Mutating a nanobody against Helicobacter FliJ

The target was the flagellar protein FliJ from Helicobacter, and the binder was a nanobody, numbered here sequentially along its chain.

Target sequence: MKKFASVLVQLKTLALEKIEQKLESKRLELQQNEREVLDKQAQLSAFKNPELGGMSLFLQTQQLKSALRMEIEYYQQESENLNKDLKILEKDYLLANQELEKAKIILEKEKQKEQKILEKKEQALLDENAMILHWQKEGLHA

Starting nanobody: QVQLQESGGGLVQAGGSLRLSCAASGSIGFNFFMGWYRQAPGKQREFVAISGRYSTYEAGSVKGRFTISRDNAKNTVYLQMNSLEPEDTAVYYCNVFVFQDQYWGQGTQVTVSA

Computed backbone of the complex, before any changes:
């Protein structure tokens, strides 16, 4: 049964690794979205109200600012959606890690059982050999 | 509502360093950004740096000298200002934004003497 427990540990390890890959991908997407917000906010903050140029330039400036604000809102909404996905994956990771730890405990118990069986067999062999040597010594006194 | 507490301003000689901090409190959620702006007398407010949860951005005029960092557990942002120049003299304002909502601190004076 140690073979079965070893395969179980391997399967649970692979399941955990799959979740880890998904977590890393989602975290990278979240970070990329965050960088877009930072970039757009910096661009928005660089706009100054024109002192010259009249109503046409003022309106062009406001239209560009509005577009940047819409992009910021888009990326922030995407970040909210990614965060929801991330929370689900983090929960999945916790559960998969618990299953892996359970499998490891099973494997360790099976290893201990096997070791105890081997120790009992070795002791019995050593006792048998000691008995044989004892009889051999008794037979040499002649 | 978000309340901001700024600290760390003062008078320093050119070439010196200062560290500003700003702690945000209140209900602000996951998706907020913290940063610094500055305004010298007679000039328009100028962007300095901004930090999200994972990433930072410093304006080109201060990149390499100023570094923004953020302690997400404390909702606190820091601005490490090195190699200060007299042109850095301004009132520095902490800013938090959440989607379209903006929150501002009262400002802290930084004065760099020649």
């Amino acid at each position: 049964m140690k073979k079965f427990a070893s395969v179980l540990v391997q399967l649970k390890t692979l399941a955990l690794e799959k979740i880890e890959q998904k977590l890393e991908s989602k975290r990278l997407e979240l970070q990329q979205n965050e960088r877009e917000v930072l970039d757009k906010q910096a661009q928005l903050s660089a706009f100054k109200n024109p002192e010259l140029g009249g109503m046409s330039l003022f309106l062009q400036t406001q239209q560009l600012k509005s577009a940047l604000r819409m992009e910021i809102e888009y990326y922030q909404q995407e970040s909210e959606n990614l965060n929801k996905d991330l929370k689900i994956l983090e929960k999945d990771y916790l559960l998969a890690n618990q299953e892996l730890e359970k499998a490891k405990i099973i494997l360790e118990k099976e290893k201990q059982k096997e070791q105890k069986i081997l120790e009992k067999k070795e002791q019995a062999l050593l006792d048998e050999n000691a008995m044989i040597l004892h009889w051999q010594k008794e037979g040499l006194h002649a | 509502q978000v309340q901001l507490q700024e600290s760390g301003g003062g008078l320093v000689q050119a070439g010196g360093s200062l560290r500003l901090s700003c702690a945000a409190s209140g209900s602000i959620g996951f998706n907020f950004f913290m940063g610094w702006y500055r305004q010298a007398p007679g000039k328009q407010r100028e962007f300095v740096a901004i930090s999200g949860r994972y990433s930072t951005y410093e304006a080109g005029s201060v990149k390499g000298r100023f570094t923004i960092s953020r302690d997400n557990a404390k909702n606190t942002v820091y601005l490490q200002m090195n190699s200060l120049e007299p042109e850095d003299t301004a009132v520095y304002y902490c800013n938090v934004f959440v989607f379209q909502d903006q929150y501002w601190g009262q400002g802290t004076q930084v004065t760099v003497s020649a």

The site was almost entirely helical, spanning target residues Leu30 to Lys48 and Arg69 to Leu86. It mixed hydrophobic side chains, such as Leu30 and Leu38, with acids and amides, such as Glu34, Asp39, Gln41 and Gln76. All structures and outcomes were computed, with effects on binding inferred from models of the complex rather than measured. Each mutant was compared with the parent sequence, meaning the best design up to that point.

Mutant 1. Gly52→Leu/Ser55→Asp/Tyr57→Gly altered the binder's CDR2 loop. Gly52 had grazed target Glu34 and Leu38, the Ser55 backbone had hydrogen-bonded to target Glu34, and Tyr57 had rested on target Leu38 and Ala42. Predicted affinity was much lower, and no reliable binding pose emerged. Leucine may have crowded the loop, while aspartate would have brought negative charge near the target's glutamate.

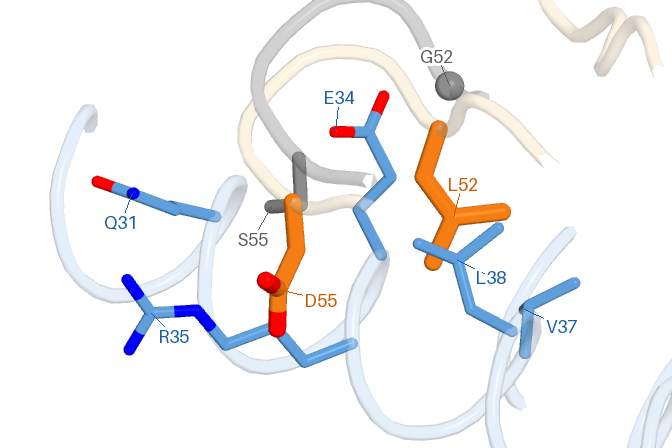
Ser55→Asp and Gly52→Leu on the parent's pose near target Glu34 and Leu38, with old side chains gray, new ones orange and target residues blue. The close-ups each come from a single predicted structure, whose polar contacts are dashed; a bond that most other predictions lack is treated as absent in the text.

Mutant 2. Phe32→Ala/Phe33→Thr/Ser55→Ala combined two CDR1 mutations with one in CDR2. Phe32 had no persistent contact, Phe33 lay against target Glu34, Val37, Leu38 and Gln76, and Ser55 made its backbone bond to target Glu34. The mutant came out ahead in the prediction and became the parent sequence. Thr33 packed against target Leu38 and Gln41 and hydrogen-bonded to the latter. Ala55 kept the backbone bond and added packing on target Glu34 and Arg35, while Ala32 stayed clear of the target. Elsewhere, binder Gln44 and the Tyr54 backbone gained hydrogen bonds to target Lys48 and Gln31, respectively, although some packing was lost. Small side chains may have let the loops seat better, but no single mutation could be credited.

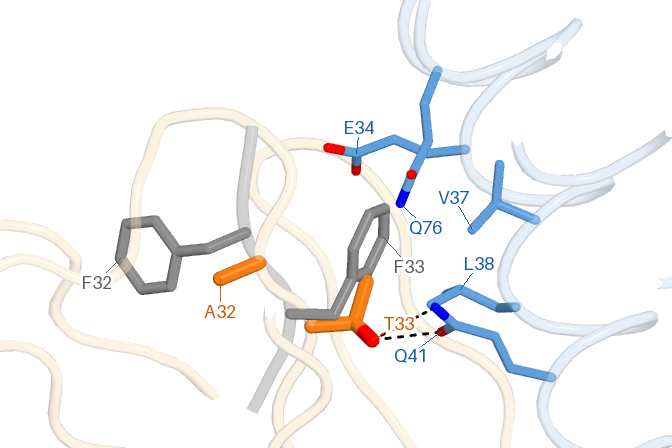
Phe33→Thr and Phe32→Ala, shown with target Val37, Leu38 and Gln41.

Mutant 3. Thr33→Arg/Tyr54→His/Tyr57→Phe replaced the threonine bonded to target Gln41 and two CDR2 tyrosines. Tyr54 had covered target Leu30, Gln31 and Glu34, and Tyr57 had touched target Leu38. The mutant was far less likely to bind, by the model, which could not place it with confidence. Arginine was perhaps too long for the threonine's niche, and histidine too polar for the leucine beside position 54.

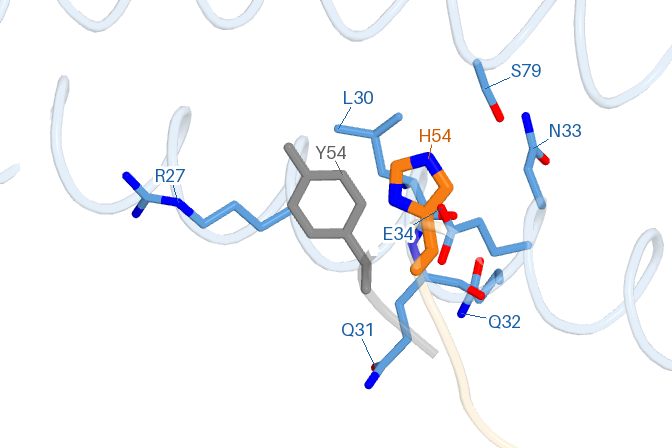
Tyr54→His on the parent's pose, facing target Leu30, Gln31 and Glu34.

Mutant 4. Tyr54→Phe/Tyr57→Ile/Gln100→Ser changed the same tyrosines, along with a CDR3 glutamine that brushed target Glu73. The combination was predicted to be deleterious. Phe54 preserved the tyrosine's contacts, Ile57 lay against target Leu38 and Asp39, and Ser100 had no lasting partner. These contacts did not clearly explain the decline, although isoleucine offered the target's aspartate no polar partner.

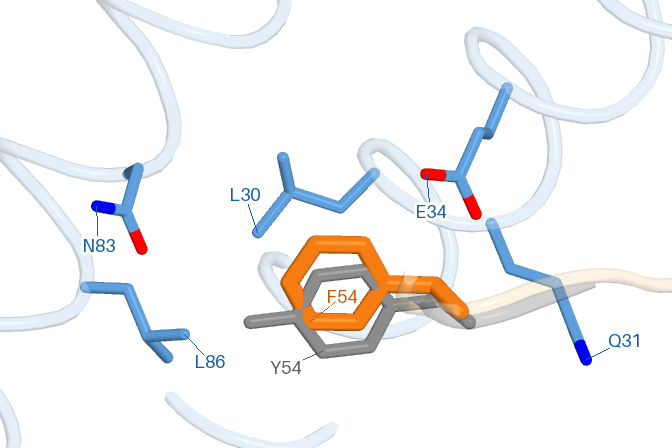
Tyr54→Phe beside target Leu30, Gln31 and Glu34.

Mutant 5. Tyr57→Lys/Phe97→Asn/Phe99→Asn removed three aromatic rings. Tyr57 had packed on target Leu38, while in CDR3 Phe97 leaned on target Gln41 and Phe99 only skimmed target Glu73. The mutant was predicted to bind better, and all three mutations passed into the parent sequence. Lys57 lay along target Leu38 and Ala42 and formed a salt bridge with target Asp39. The asparagines made little or no contact. Binder Gln100 gained packing on target Ile72, and binder Tyr37 lost a hydrogen bond to target Ser45. Lysine plausibly suited this spot because its hydrocarbon stem could cover the leucine while its charged tip met the acid, though its effect was not isolated.

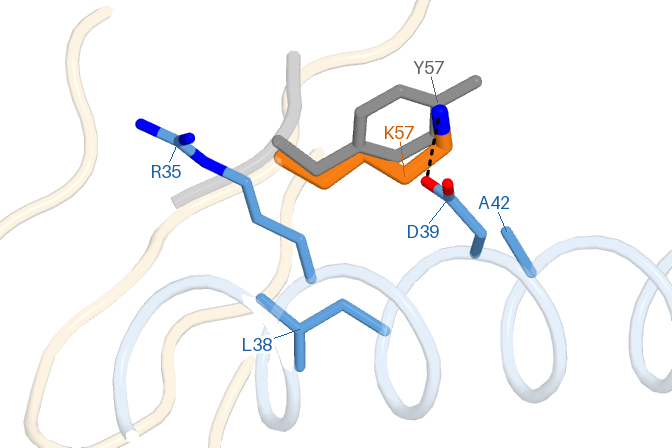
Tyr57→Lys with target Leu38, Asp39 and Ala42.

Mutant 6. Gly52→Tyr/Thr56→Asp/Asn97→Gln involved only lightly engaged residues: Gly52 near target Glu34 and Leu38, Thr56 near the same leucine, and Asn97 near target Gln41. It fell far behind in the prediction, with no dependable pose. A glycine with little contact can still matter, since it may permit a close approach or a loop shape that larger residues prevent.

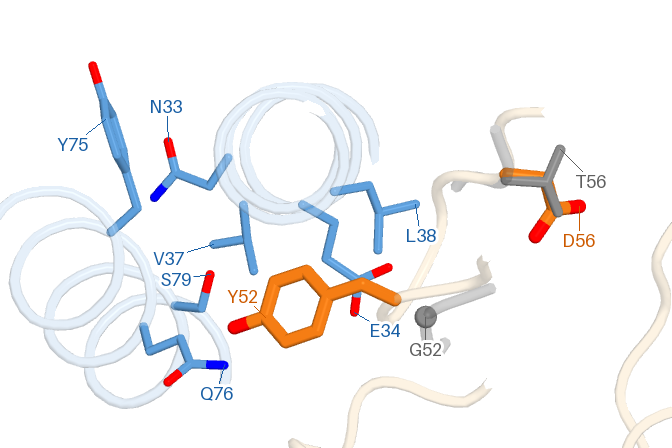
Gly52→Tyr and Thr56→Asp on the parent's pose near target Glu34, Val37 and Leu38.

Mutant 7. Asn31→Arg/Ser51→Thr/Tyr54→Asp reached into CDR1 and CDR2. Asn31 had hydrogen-bonded to target Gln76 and Glu80, Ser51 had grazed target Leu38, and Tyr54 had covered the patch around target Leu30. Predicted affinity dropped sharply. The pose shifted, and although Arg31 formed salt bridges with target Glu73 and Glu80, Asp54 sat near the like charge of target Glu34. Thr51 remained peripheral, and binder Phe30 lost its packing. Repulsion and lost aromatic contact probably outweighed the new ion pairs.

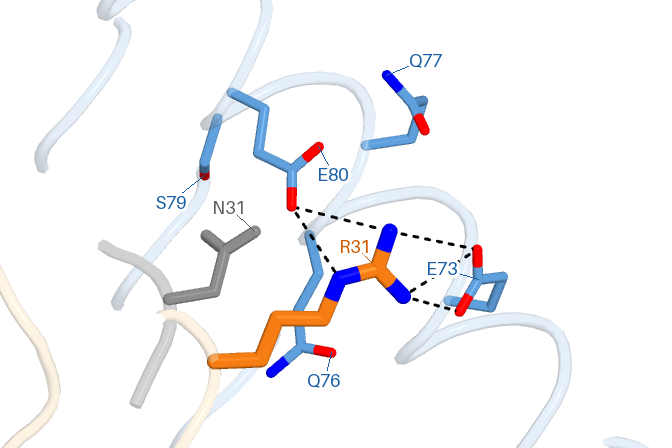
Asn31→Arg among target Glu73, Gln76 and Glu80.

Mutant 8. Thr33→Tyr/Tyr54→Asn/Asn97→Glu replaced the residues contacting target Leu38 and Gln41, covering target Leu30, and brushing target Gln41, respectively. It was predicted to bind much worse, and the model settled on no credible complex. Asparagine probably could not replace the broad ring at 54, and glutamate added negative charge against an already acidic site.

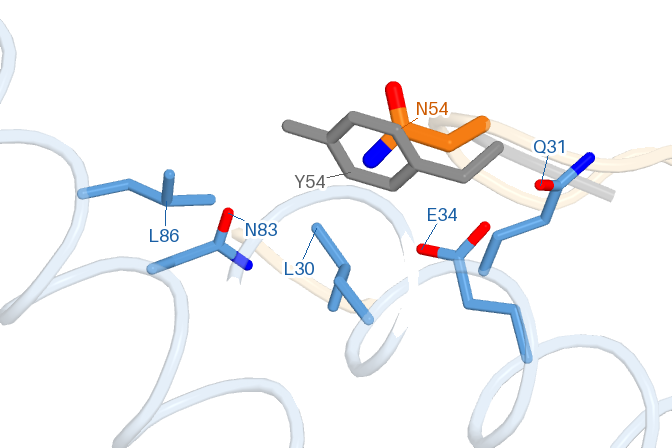
Tyr54→Asn with target Leu30, Gln31 and Glu34.

Mutant 9. Phe30→Ser/Thr33→Arg/Asn97→His included a CDR1 phenylalanine that had rested on target Leu30, Ser79 and Asn83. Thr33 and Asn97 had both faced target Gln41. This mutant came out behind in the prediction. It adopted another pose, with Arg33 against target Tyr74 and Tyr75, His97 against target Glu36, and Ser30 disengaged. Losing both the ring and the threonine may have released the original arrangement.

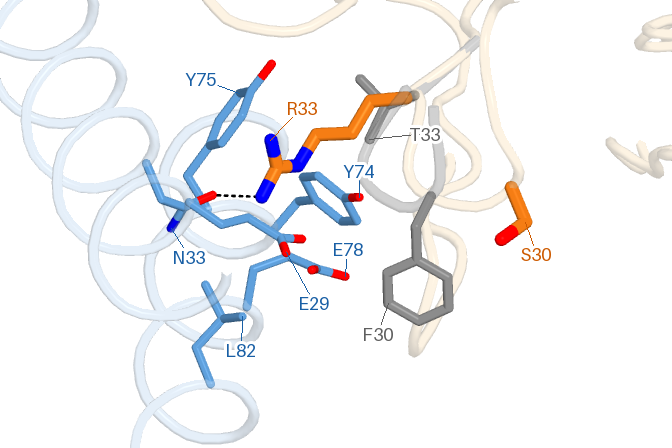
Thr33→Arg and Phe30→Ser, with the parent laid onto the mutant's pose, near target Tyr74 and Tyr75.

Mutant 10. Phe30→Met/Asn31→His/Thr33→Ser was confined to CDR1, where the old residues had packed on target Leu30, bonded to target Gln76 and Glu80, and bonded to target Gln41, respectively. The model made binding much less likely. The nanobody docked differently, with Met30 and His31 lacking stable contacts and Ser33 just reaching target Tyr74. Keeping roughly similar polarity was apparently not enough to preserve the loop's fit.

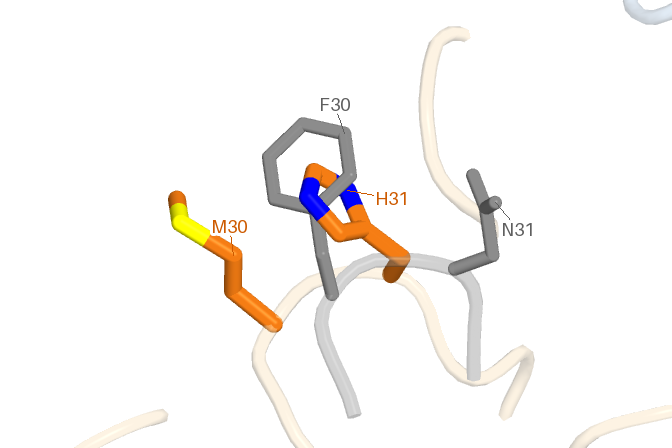
Asn31→His and Phe30→Met, with the parent laid onto the mutant's pose and no target residue near enough to draw.

Mutant 11. Arg53→His/Ala55→Gly/Thr56→Ser changed two residues whose backbones bonded to target Glu34, plus one that skimmed target Leu38. Predicted affinity was lower. In a different pose, the backbones of His53 and Gly55 bonded to target Glu78 instead, and Ser56 brushed target Tyr74. Backbone bonds can depend on side chains, and here the lost alanine packing or added flexibility may have unsettled the loop.

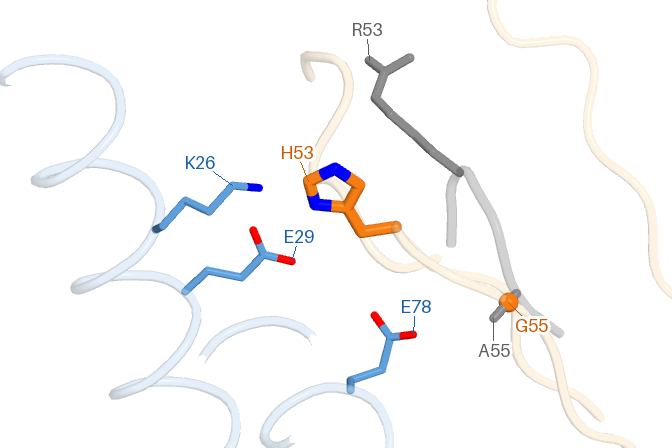
Ala55→Gly and Arg53→His, with the parent laid onto the mutant's pose, near target Glu29 and Glu78.

Mutant 12. Ile50→Tyr/Gly52→Asp/Tyr54→Val altered the isoleucine packed on target Leu38, the glycine near target Glu34, and the ring over target Leu30. The set was predicted to be strongly deleterious and yielded no trustworthy pose. Aspartate probably brought both crowding and repulsion, while valine offered less packing surface than tyrosine.

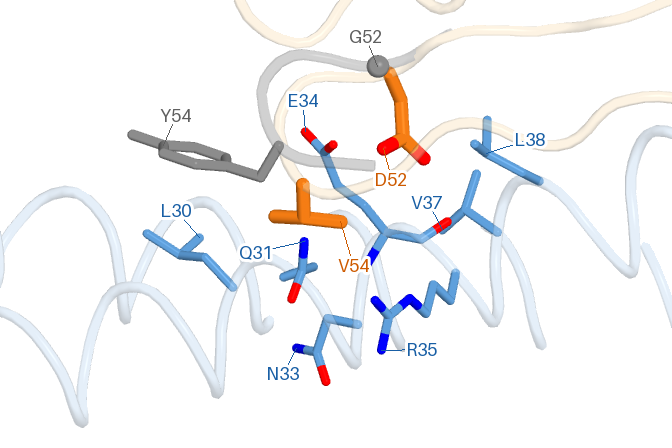
Tyr54→Val and Gly52→Asp on the parent's pose near target Leu30, Glu34 and Leu38.

Mutant 13. Phe30→Gln/Gly52→Lys/Arg53→Lys replaced the ring against target Leu30 and Asn83 and two residues beside target Glu34. The prediction put it far behind, without a convincing placement. Even a charge complementary to the glutamate did not rescue this combination, consistent with position 52 having no room for a large side chain.

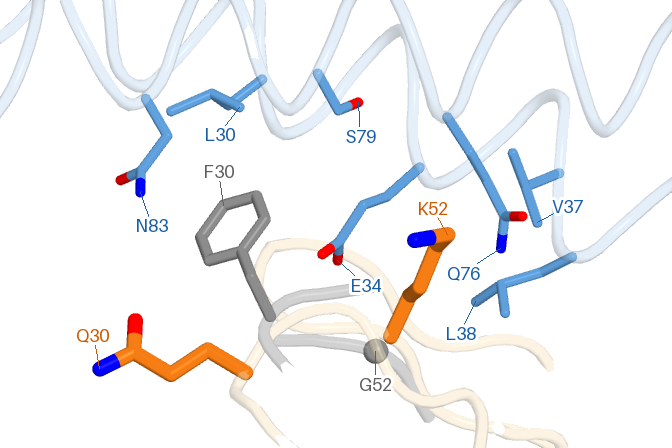
Phe30→Gln and Gly52→Lys on the parent's pose near target Leu30, Glu34 and Asn83.

Mutant 14. Phe30→Trp/Thr33→Ser/Tyr54→Phe made conservative substitutions for the two rings touching target Leu30 and the threonine contacting target Leu38 and Gln41. It was predicted to bind worse. Trp30 left target Leu30 and hydrogen-bonded to target Glu80, Ser33 kept the bond to target Gln41 but lost the packing, and Phe54 retained the tyrosine's contacts. Binder Asn31 also lost its hold on target Gln76. These losses probably outweighed the gains, which included a restored bond from binder Tyr37 to target Ser45.

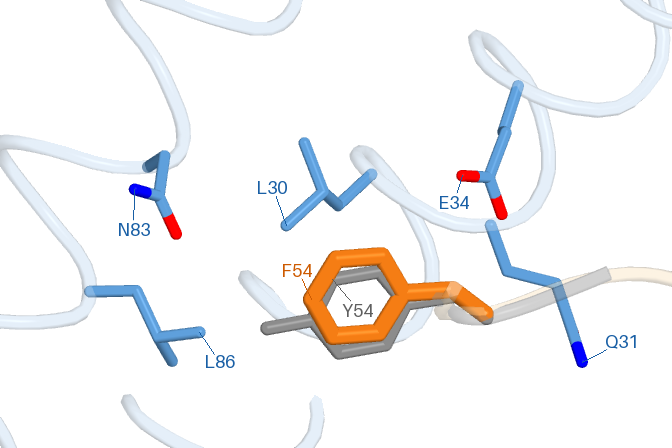
Tyr54→Phe shown with target Leu30, Gln31, Glu34 and Asn83.

Mutant 15. Ile50→Trp/Arg53→Lys/Ala55→Met changed CDR2 residues that had touched target Leu38, Glu34, and Glu34 with Arg35, respectively. Predicted affinity was far lower, and the pose was unresolved. Tryptophan and methionine may have been too bulky for a loop lying so close to the helix.

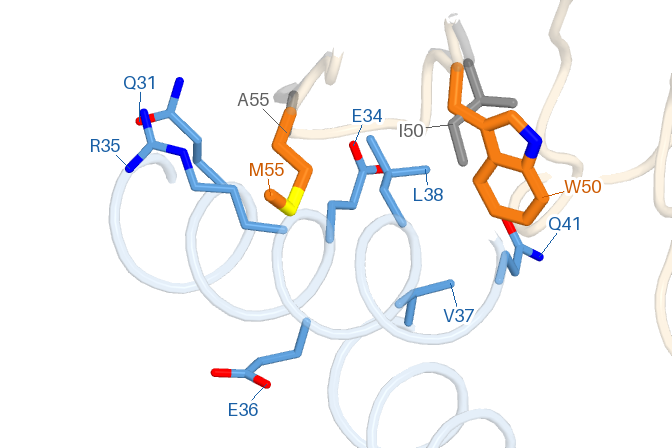
Ala55→Met and Ile50→Trp on the parent's pose near target Glu34, Arg35 and Leu38.

Mutant 16. Ile50→Val/Ser51→Asp/Tyr54→Trp altered two neighbors of target Leu38 and the tyrosine over target Leu30, Gln31 and Glu34. By the model, it was much less likely to bind, and no pose was reliable. Shorter packing at 50, an acid at 51 or an oversized ring at 54 could each have been responsible.

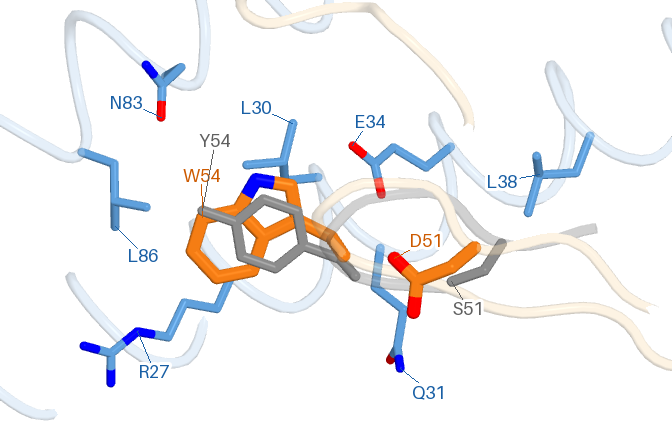
Tyr54→Trp and Ser51→Asp with target Leu30, Glu34 and Leu38.

Mutant 17. Phe30→Asp/Tyr54→Gly/Thr56→Leu replaced both rings around target Leu30 and the threonine grazing target Leu38. It was predicted to bind far worse and could not be confidently docked. Stripping the aromatic cover from that end of the site was a likely cause.

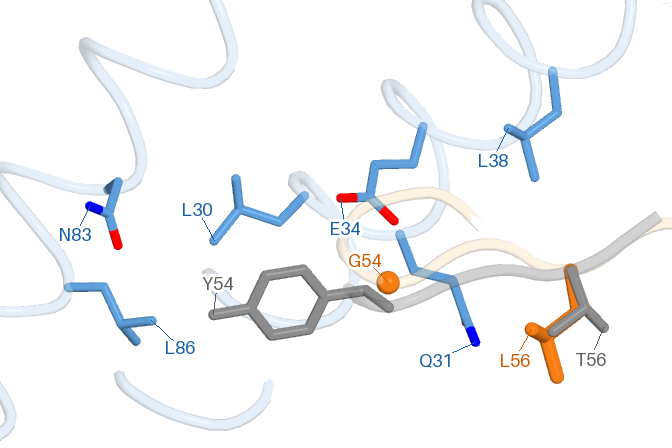
Tyr54→Gly and Thr56→Leu on the parent's pose near target Leu30, Glu34 and Leu38.

The best design overall was mutant 5, which carried Phe32→Ala/Phe33→Thr/Ser55→Ala/Tyr57→Lys/Phe97→Asn/Phe99→Asn. It was predicted to bind far better than the starting nanobody, although its modelled interface was only moderately confident.

Final sequence: QVQLQESGGGLVQAGGSLRLSCAASGSIGFNATMGWYRQAPGKQREFVAISGRYATKEAGSVKGRFTISRDNAKNTVYLQMNSLEPEDTAVYYCNVNVNQDQYWGQGTQVTVSA

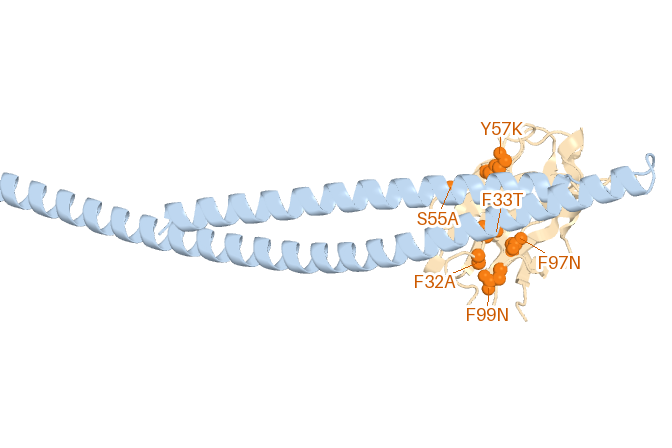
The final complex, with the target pale blue, the binder pale orange and side chains differing from the start as orange spheres.

For this target, the predictions favored aromatic packing around target Leu30, supplied by binder Phe30 and Tyr54. They favored small polar side chains in CDR1, with Asn31 bonding to target Gln76 and Glu80, and Thr33 meeting target Leu38 and Gln41. In CDR2, the preferred design kept a compact Gly52 and Ala55, presented the backbone of residues 53 to 55 to target Glu34, and covered target Leu38 with Ile50 and Lys57, the lysine also pairing with target Asp39. Binder Tyr37, Gln44, Phe47 and Gln100 supplied further contacts, while rings at 97 and 99 were dispensable.

The predictions disfavored mutants that added acids to CDR2, put bulk at 50, 52 or 55, placed arginine or tyrosine at 33, or replaced Phe30 or Tyr54. Because mutations always came in groups, these preferences were inferred from recurring patterns and not established one residue at a time.